# A nanobody against a GIY-YIG domain-containing protein

The starting design was a 126-residue nanobody, set with all three CDR loops against a GIY-YIG domain-containing protein from the Bacteroidota/Chlorobiota group. All complexes here were modeled, and all binding outcomes are predictions from those models rather than measurements.

Target, possibly one domain of the protein: MNTKKENRNAYGLMKFRKGVFQLRNKKSGKLYLQMSEDLEQAFNSDKFKLRTGLHPNKELQNDWAKSGSDNFEFSILDELKAEESSSGIKIKSELKEFLELHRNELIKKVFTLY

Starting nanobody: EVQLLESGGGLVQAGDSLRLSCAASGRTSSIYAMGWFRQAPGKEREFVAAIIWLSGNTYYADSVKGRFTISRDNAKNTVYLQMNSLKPEDTAIYYCAASDRPDTDYVYDEDFYAYWGQGTQVTVSS

The two are predicted to dock like this:
Amino acid sequence: MNTKKENRNAYGLMKFRKGVFQLRNKKSGKLYLQMSEDLEQAFNSDKFKLRTGLHPNKELQNDWAKSGSDNFEFSILDELKAEESSSGIKIKSELKEFLELHRNELIKKVFTLY
Amino acid sequence: EVQLLESGGGLVQAGDSLRLSCAASGRTSSIYAMGWFRQAPGKEREFVAAIIWLSGNTYYADSVKGRFTISRDNAKNTVYLQMNSLKPEDTAIYYCAASDRPDTDYVYDEDFYAYWGQGTQVTVSS
């Protein structure tokens, strides 16, 4: 019994692409960066928050409301290639570091971030 | 104003290995990704491999997967393409390309790459 449940959980977790996604304001070029353990669902989750006025980044929320969704582009900035044996806590820690690495690099390249 | 210079091309026999190099100069701090494309006579230029500069993540065309390896040397601003088990079908001009866009969704797309080298010929005889 535990083997079947453990296999399903491990199998499901190993299928998800993890990393950093971005939302780009097409007019200003300003970028919102965030980590996700499931990049394929990340845009839908953030789009829902923006559509309902509940996004935690107030500046992004304001720009979305003024410009509309057509002014924004979602894309994957980079993927975190975690080992299959990595724990969820280790993966979240690695994602936080991965996010900060990319934020710092984009700031060096003179991008403006939300 | 990134300049790319390929080297290492030549004539080899099927089954041989060859290593291409691409040295970047100029505003190399703007580079986000580098890759290789190839163009055989009478064919469209096609994607071969790419590497994300910051993470080291690599991407390959199916036709070369398992035979070619892209790698980088950050200190030298250089990428390499190690080509093993070469086939006559690998005969082409190989172009190095670089992108300054922070985006991995488009690494297979020629339009993603803003800077291009002049190319180096690889010829694989049977």

Numbering is sequential along each chain, not by an antibody scheme. The site combined a target strand, Ser75 to Glu79, with a helical face running from Phe98 to Lys109. In CDR1, Tyr32 reached the target's Leu77 and His102. In CDR2, Leu54 lay against the helix, while Ser55 and Asn57 hydrogen-bonded to target Asp78. In CDR3, Pro102 rested on the target's Leu106 and Phe111, and residues 103 to 105 followed the strand. The starting design served as the initial running best.

## 1. Y32N + D105Y

The interaction made by the Y32N + D105Y variant was predicted to be far weaker than that of the running best. No reliable pose emerged. Binder Tyr32 had offered packing and hydrogen bonds to the target's Leu77 and His102, a span probably beyond the shorter asparagine. Tyrosine also added bulk where binder Asp105 had met the strand, so either substitution could have been responsible.

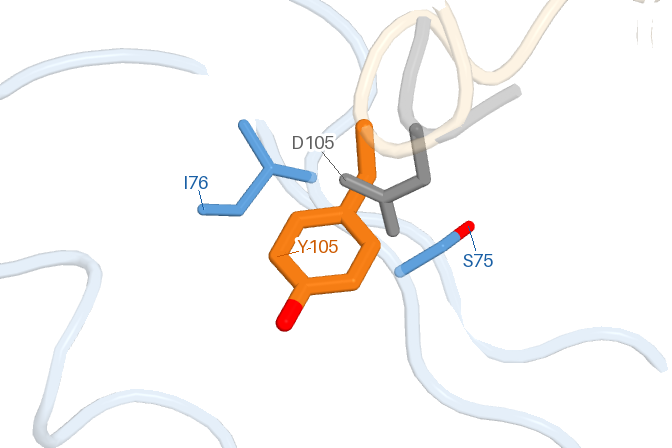
D105Y beside target Ser75 and Ile76, with the old side chain gray, the new one orange and target residues blue. In every panel, a dashed line is a polar contact in that particular model; a bond that most other predictions lack is treated as absent in the text.

## 2. S30D + L54R + Y106F

Were the binder to take on S30D + L54R + Y106F, the expected result would be a large loss of binding. The complex could not be modeled with confidence. Arginine put a charge where binder Leu54 had lain against target Leu101, His102 and Glu105, and phenylalanine lacked the hydroxyl that had bonded to target Glu73. Binder Ser30 had only grazed target Lys109.

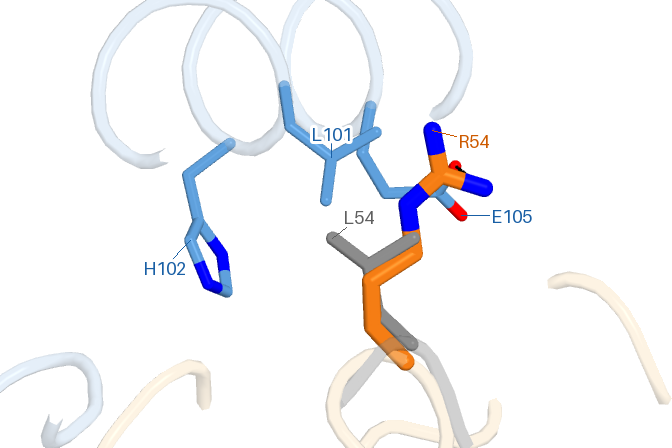
L54R with target Leu101, His102 and Glu105.

## 3. Y32F + L54F + T104G

With Y32F + L54F + T104G in place, the binder was predicted to underperform the running best. Binder Phe32 still leaned on target Leu77 but lost both of the tyrosine's hydrogen bonds, and Phe54 no longer reached target Leu101. Gly104 made backbone bonds to the strand but had no side chain to pack there. Small gains at binder Ile52 and Asp105 apparently did not compensate.

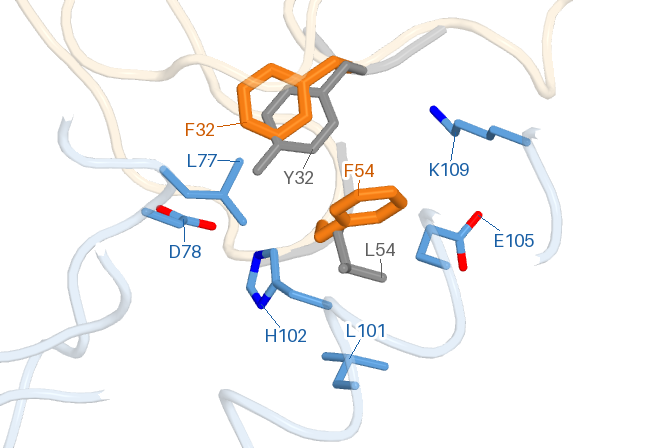
L54F and Y32F among target Leu77, Asp78, Leu101, His102, Glu105 and Lys109.

## 4. N57D + D105W

Given N57D + D105W, the variant was expected to fall far short of the running best. It had no dependable placement. Binder Asn57 had hydrogen-bonded to target Asp78 and the Glu79 backbone; aspartate cannot donate such bonds and would bring negative charge to an acidic patch. Tryptophan may also have crowded the strand.

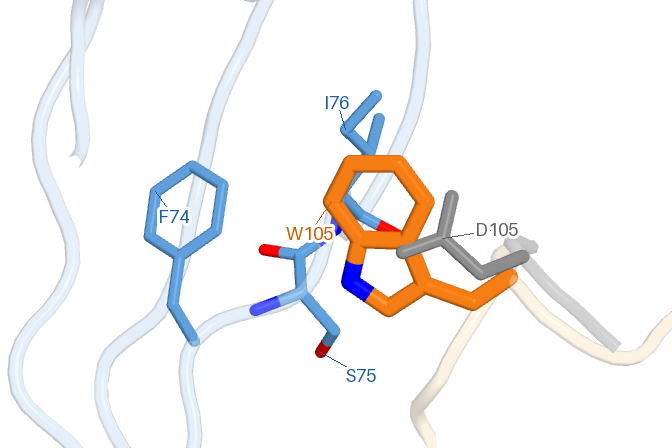
D105W, laid onto the earlier design's pose, beside target Phe74, Ser75 and Ile76.

## 5. N57R + D105K

All told, the N57R + D105K variant bound much more weakly in the prediction. Its pose was uncertain. Positive charge might seem suited to target Asp78 and Glu79, but arginine is much longer than asparagine, and target Lys81 was also close. Lysine meanwhile reversed the charge at binder position 105, so the two effects could not be separated.

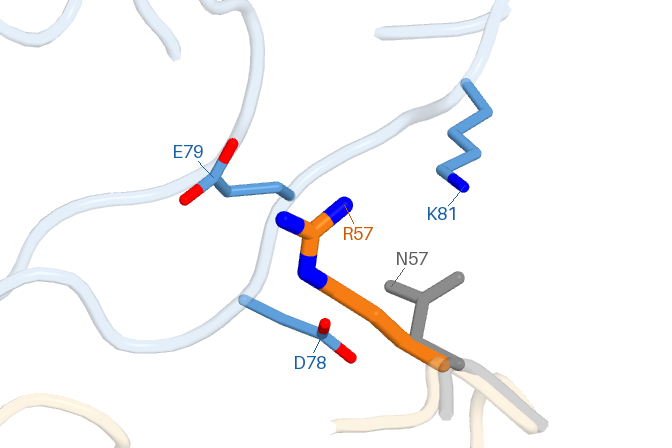
N57R near target Asp78, Glu79 and Lys81.

## 6. S29Y + L54Y + D103N

The S29Y + L54Y + D103N variant lost a great deal of predicted strength against the running best. No trustworthy arrangement was found. Binder Ser29 had held target Lys109 through a backbone bond, Leu54 had fitted against the helix, and Asp103 had bonded to target Ser75. Two new aromatic rings may have been hard to accommodate along the helix.

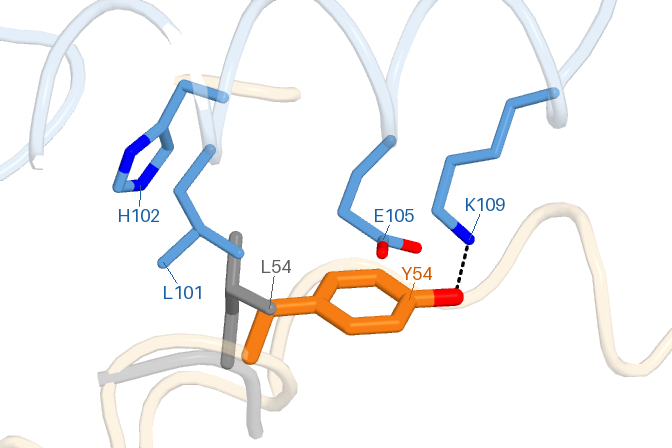
L54Y with target Leu101, His102, Glu105 and Lys109.

## 7. S30G + S55M + T104N

Taking on S30G + S55M + T104N was predicted to cost the binder much of its binding. The placement was again unreliable. Methionine could not reproduce the hydroxyl bond from binder Ser55 to target Asp78, and asparagine lacked the branched shape with which Thr104 had met target Leu77. Glycine may also have loosened CDR1.

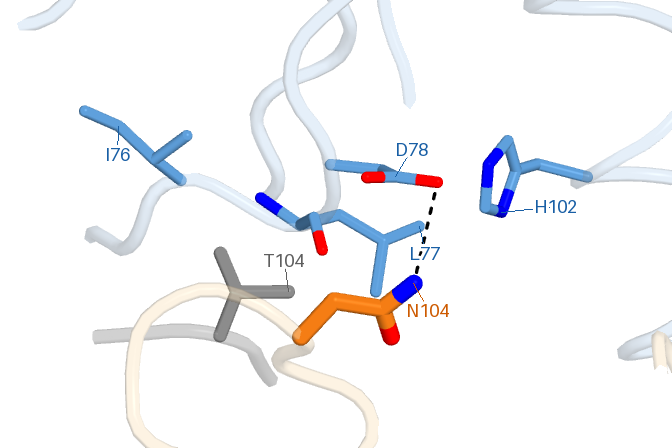
T104N near target Ile76, Leu77, Asp78 and His102.

## 8. S29L + I52D

With S29L + I52D, the modeled binder performed far below the running best. It settled into no convincing pose. Binder Ile52 had only brushed target Asp78, but an aspartate there would place two negative charges together, a plausible cause. Leucine could also have disturbed the backbone bond from binder position 29 to target Lys109.

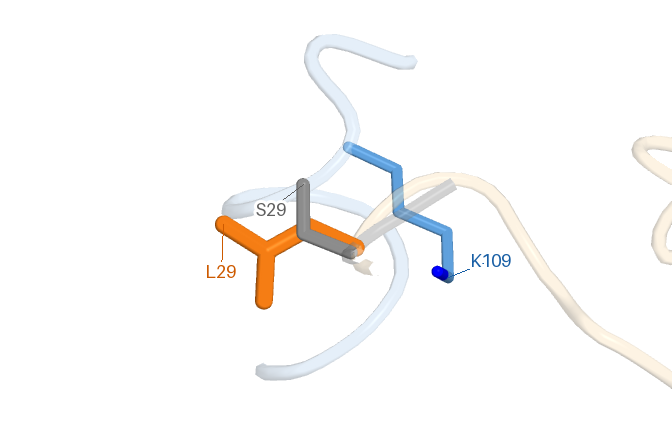
S29L, laid onto the earlier design's pose, beside target Lys109.

## 9. T104V

Given T104V, the variant was expected to surpass the running best. Valine has threonine's shape, with a methyl replacing the hydroxyl. It gave up one hydrogen bond to target Ile76, kept the backbone pairing, and packed against Ile76 and Asp78, suggesting that a nonpolar branch suited this strand.

The pose shifted too. Binder Tyr59 gained target Glu79 and Lys81, while Asn57 left Lys81. Binder Pro102 traded its backbone bond to target Gln22 for one to Ser75 and drew away from Phe111. T104V was carried forward.

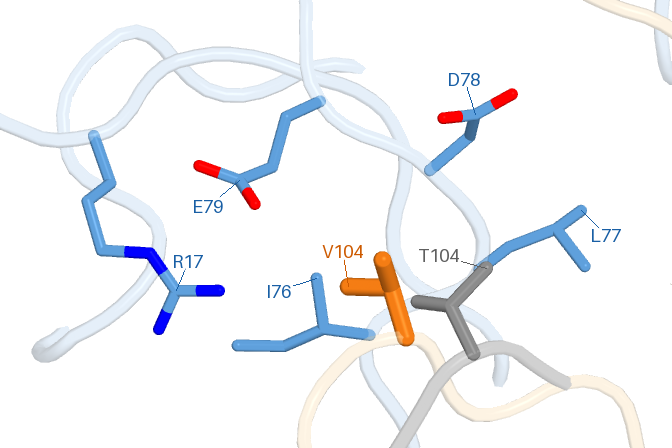
T104V among target Arg17, Ile76, Leu77, Asp78 and Glu79.

## 10. S99T + P102L

Overall, the S99T + P102L variant was predicted to bind more strongly. In the shifted pose, binder Pro102 had packed only against target Leu77. Leucine also reached target Leu106 and Phe111, and its backbone bonded to Gln22 instead of Ser75. Covering that hydrophobic patch probably helped, though Thr99, which like the serine made no lasting target contact, could have acted indirectly.

Binder Asn57 regained target Lys81, and the backbone bond to target Lys109 passed from binder Ser29 to Ile31. Both substitutions were kept.

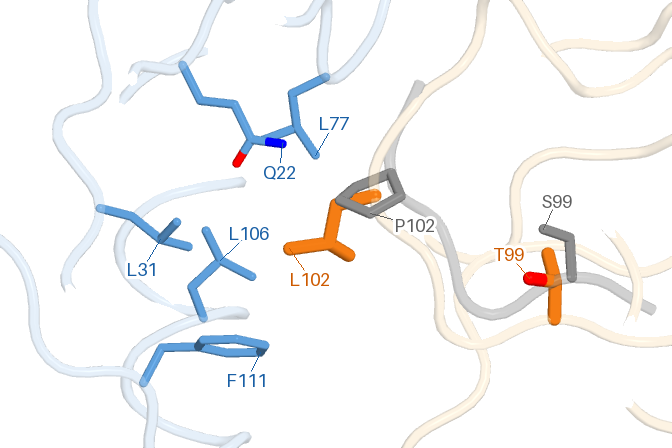
P102L and S99T with target Gln22, Leu31, Leu77, Leu106 and Phe111.

## 11. N57S + D103Y

The N57S + D103Y variant made a far weaker predicted interaction than the running best. Binder Ser57 kept the bond to the target's Glu79 backbone but lost Asp78 and Lys81, probably because it was too short to span all three. Tyr103 rested on target Ser75 as the aspartate had, adding bulk without a new partner.

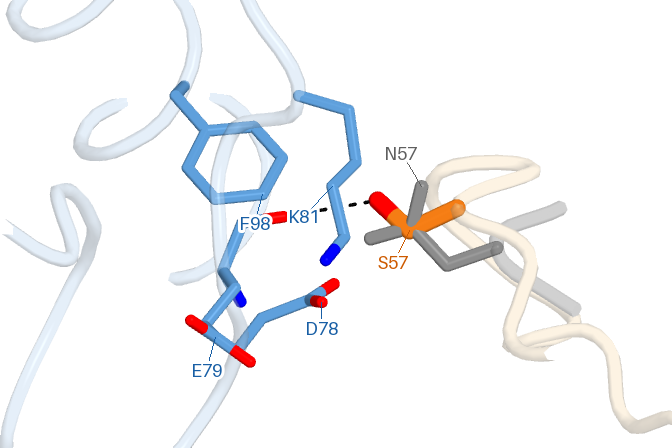
N57S with target Asp78, Glu79, Lys81 and Phe98.

## 12. I31F + L54I + L102H

Were the binder to adopt I31F + L54I + L102H, the predicted result would be improved binding. Binder His102 kept the leucine's packing against target Leu77, Leu106 and Phe111, while hydrogen-bonding to Gln22 through its side chain and to Ser75 through its backbone. A ring with polar nitrogens plausibly suited this hydrophobic patch with its polar rim.

Binder Ile54 added target Leu106 to its helix contacts. Phe31 only skimmed target Lys109, whose backbone-mediated bond passed to binder Ser30, and Val104 lost a contact with target Leu77. No substitution could be credited alone, and all three entered the running best.

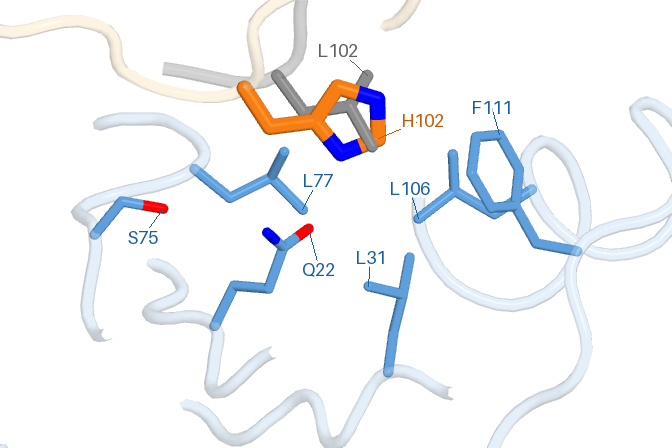
L102H among target Gln22, Leu31, Ser75, Leu77, Leu106 and Phe111.

## 13. I52H + I54L + N57S

With I52H + I54L + N57S in place, the binder was predicted to trail the running best badly. Binder His52 gained hydrogen bonds to target Asp78 and the Leu77 backbone. However, Leu54 lost target Leu106, Ser57 kept only Asp78, and contacts with target Gln22, Lys81 and Lys109 disappeared elsewhere. The new bonds apparently could not offset such widespread loosening.

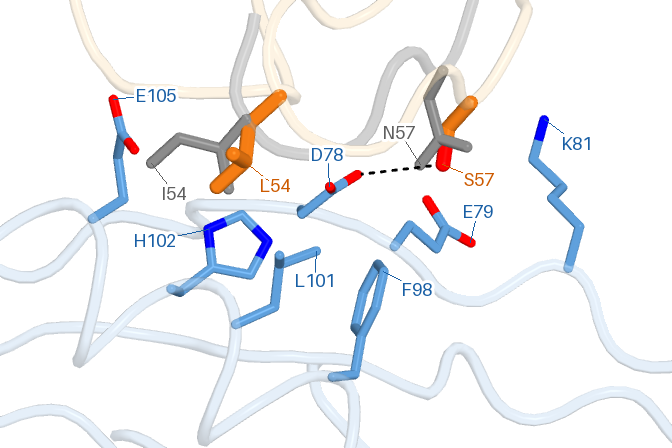
I54L and N57S with target Asp78, Glu79, Lys81, Phe98, Leu101, His102 and Glu105.

## 14. Y32L

Given Y32L, the variant was expected to bind far less well than the running best. Binder Tyr32 had both packed against target Leu77 and bonded to its backbone, whereas leucine hardly reached it. Binder Thr58 and Tyr59 also lost target Lys81. This lone substitution suggested that the tyrosine's length and hydroxyl helped seat the wider interface.

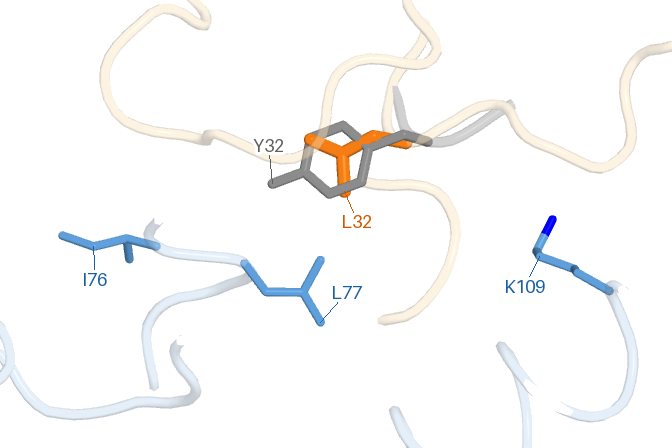
Y32L near target Ile76, Leu77 and Lys109.

## 15. S55G

On balance, the S55G variant bound more weakly in the model. Binder Ser55 had bonded to target Asp78 and touched Phe98; glycine did neither and only grazed Leu101. Binder Asn57 also lost target Lys81, and binder His102 lost target Leu106. The small serine seemed to tie the strand and helix contacts together.

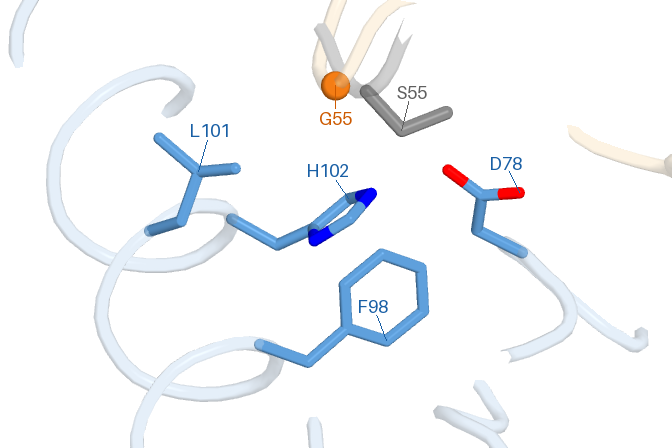
S55G with target Asp78, Phe98, Leu101 and His102.

## 16. I54L + H102P + D103N

The interaction of the I54L + H102P + D103N variant was computed to be much weaker than that of the running best. Binder Pro102 retained only target Leu77, giving up both hydrogen bonds and the rest of the patch, while Leu54 lost target Leu106. Asn103 still lay against target Ser75, so the two reversions offered the likelier explanation.

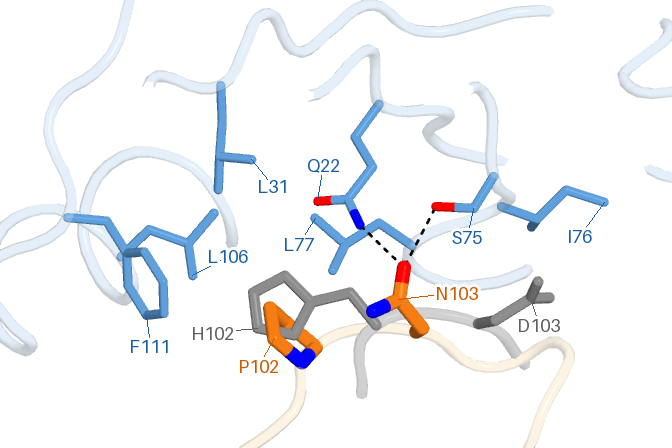
H102P and D103N with target Gln22, Leu31, Ser75, Ile76, Leu77, Leu106 and Phe111.

## 17. S30E + H102Q + Y108W

Adopting S30E + H102Q + Y108W was expected to bring a loss of binding. Binder Gln102 preserved the bonds to target Gln22 and Ser75 but missed Leu106 and Phe111, hinting that polar contacts alone were insufficient. Glu30 also lost the backbone bond to target Lys109, despite its complementary charge. Trp108 found no stable partner where the tyrosine had brushed target Asn2 and Lys4.

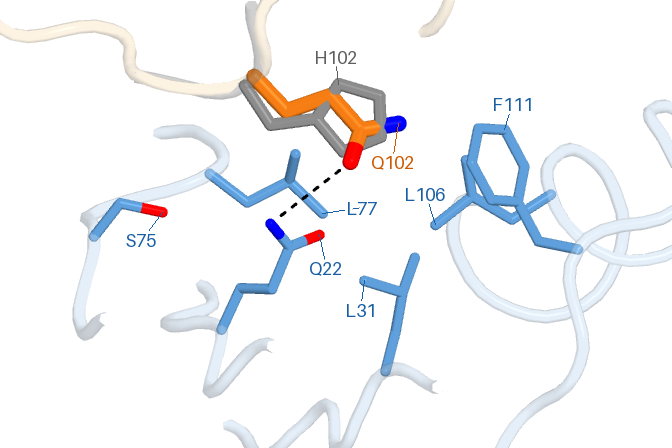
H102Q among target Gln22, Leu31, Ser75, Leu77, Leu106 and Phe111.

## 18. F31I + H102G

With F31I + H102G, the binder was predicted to do less well than the running best. Binder Ile31 took over the backbone bond to target Lys109 from Ser30, a roughly even exchange. Gly102 kept only its backbone bond to target Ser75, so the missing histidine side chain was the probable cause.

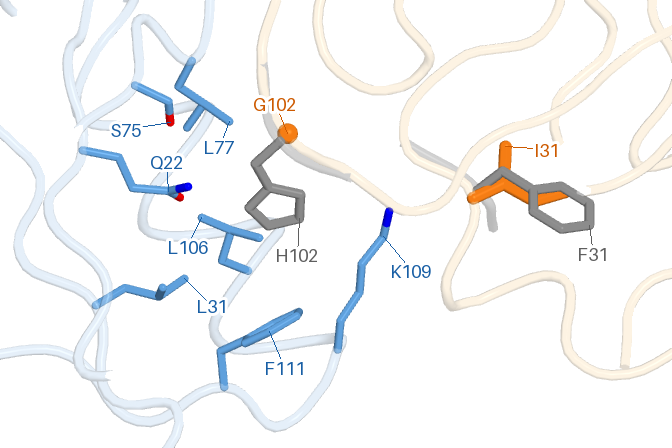
H102G and F31I with target Gln22, Leu31, Ser75, Leu77, Leu106, Lys109 and Phe111.

## 19. D103E + Y108R

Given D103E + Y108R, the variant was expected to roughly equal the running best. Binder Glu103 stayed against target Ser75 but approached the like-charged Glu73, and Arg108 made no consistent contact. Small gains, including a bond from binder Ser30 to target Glu105, apparently balanced lost packing at binder Tyr32 and Ile54. Neither substitution was kept.

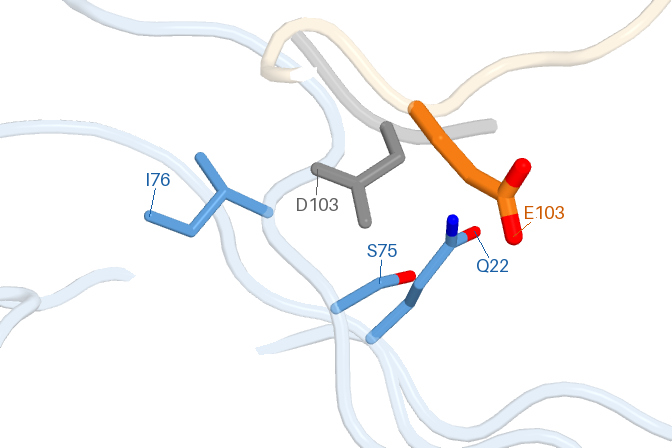
D103E near target Gln22, Ser75 and Ile76.

## The best design

Variant 12 was the best overall, carrying I31F, L54I, S99T, P102H and T104V relative to the start. Its predicted binding was far better than the starting design's, and its interface was modeled with confidence.

Final nanobody: EVQLLESGGGLVQAGDSLRLSCAASGRTSSFYAMGWFRQAPGKEREFVAAIIWISGNTYYADSVKGRFTISRDNAKNTVYLQMNSLKPEDTAIYYCAATDRHDVDYVYDEDFYAYWGQGTQVTVSS

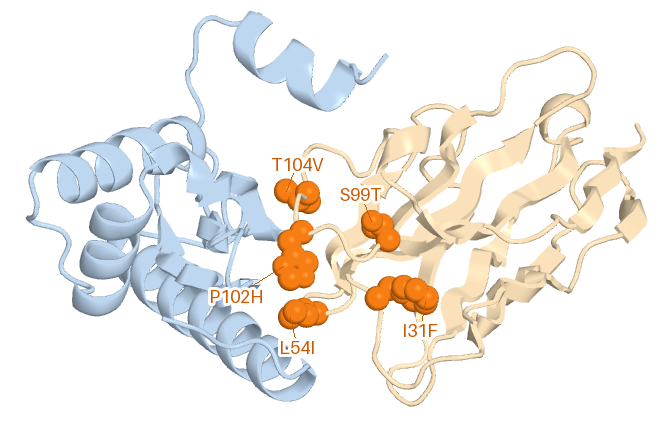
The whole final complex, with the target pale blue, the binder pale orange and side chains that differ from the start as orange spheres.

## What this target wants from a binder

The predictions favored side chains that combined close packing with well-placed hydrogen bonds. The clearest evidence came from single substitutions: tyrosine at binder position 32 to hold target Leu77, serine at 55 between target Asp78 and Phe98, and nonpolar, branched valine at 104 along the strand.

Combined substitutions pointed to histidine at binder position 102, covering target Leu77, Leu106 and Phe111 while bonding to Gln22. They also favored isoleucine at 54 against the helix, and asparagine at 57 spanning target Asp78, Glu79 and Lys81. Aspartate at 105 formed salt bridges with target Lys5 and Arg17 in the final model and appeared worth keeping.

The models argued against shortening binder residues 32, 55, 57 or 102. More tentatively, since these changes were never isolated, they disfavored aromatic or charged residues at 54, bulky or positive ones at 105, and negative charge facing target Asp78.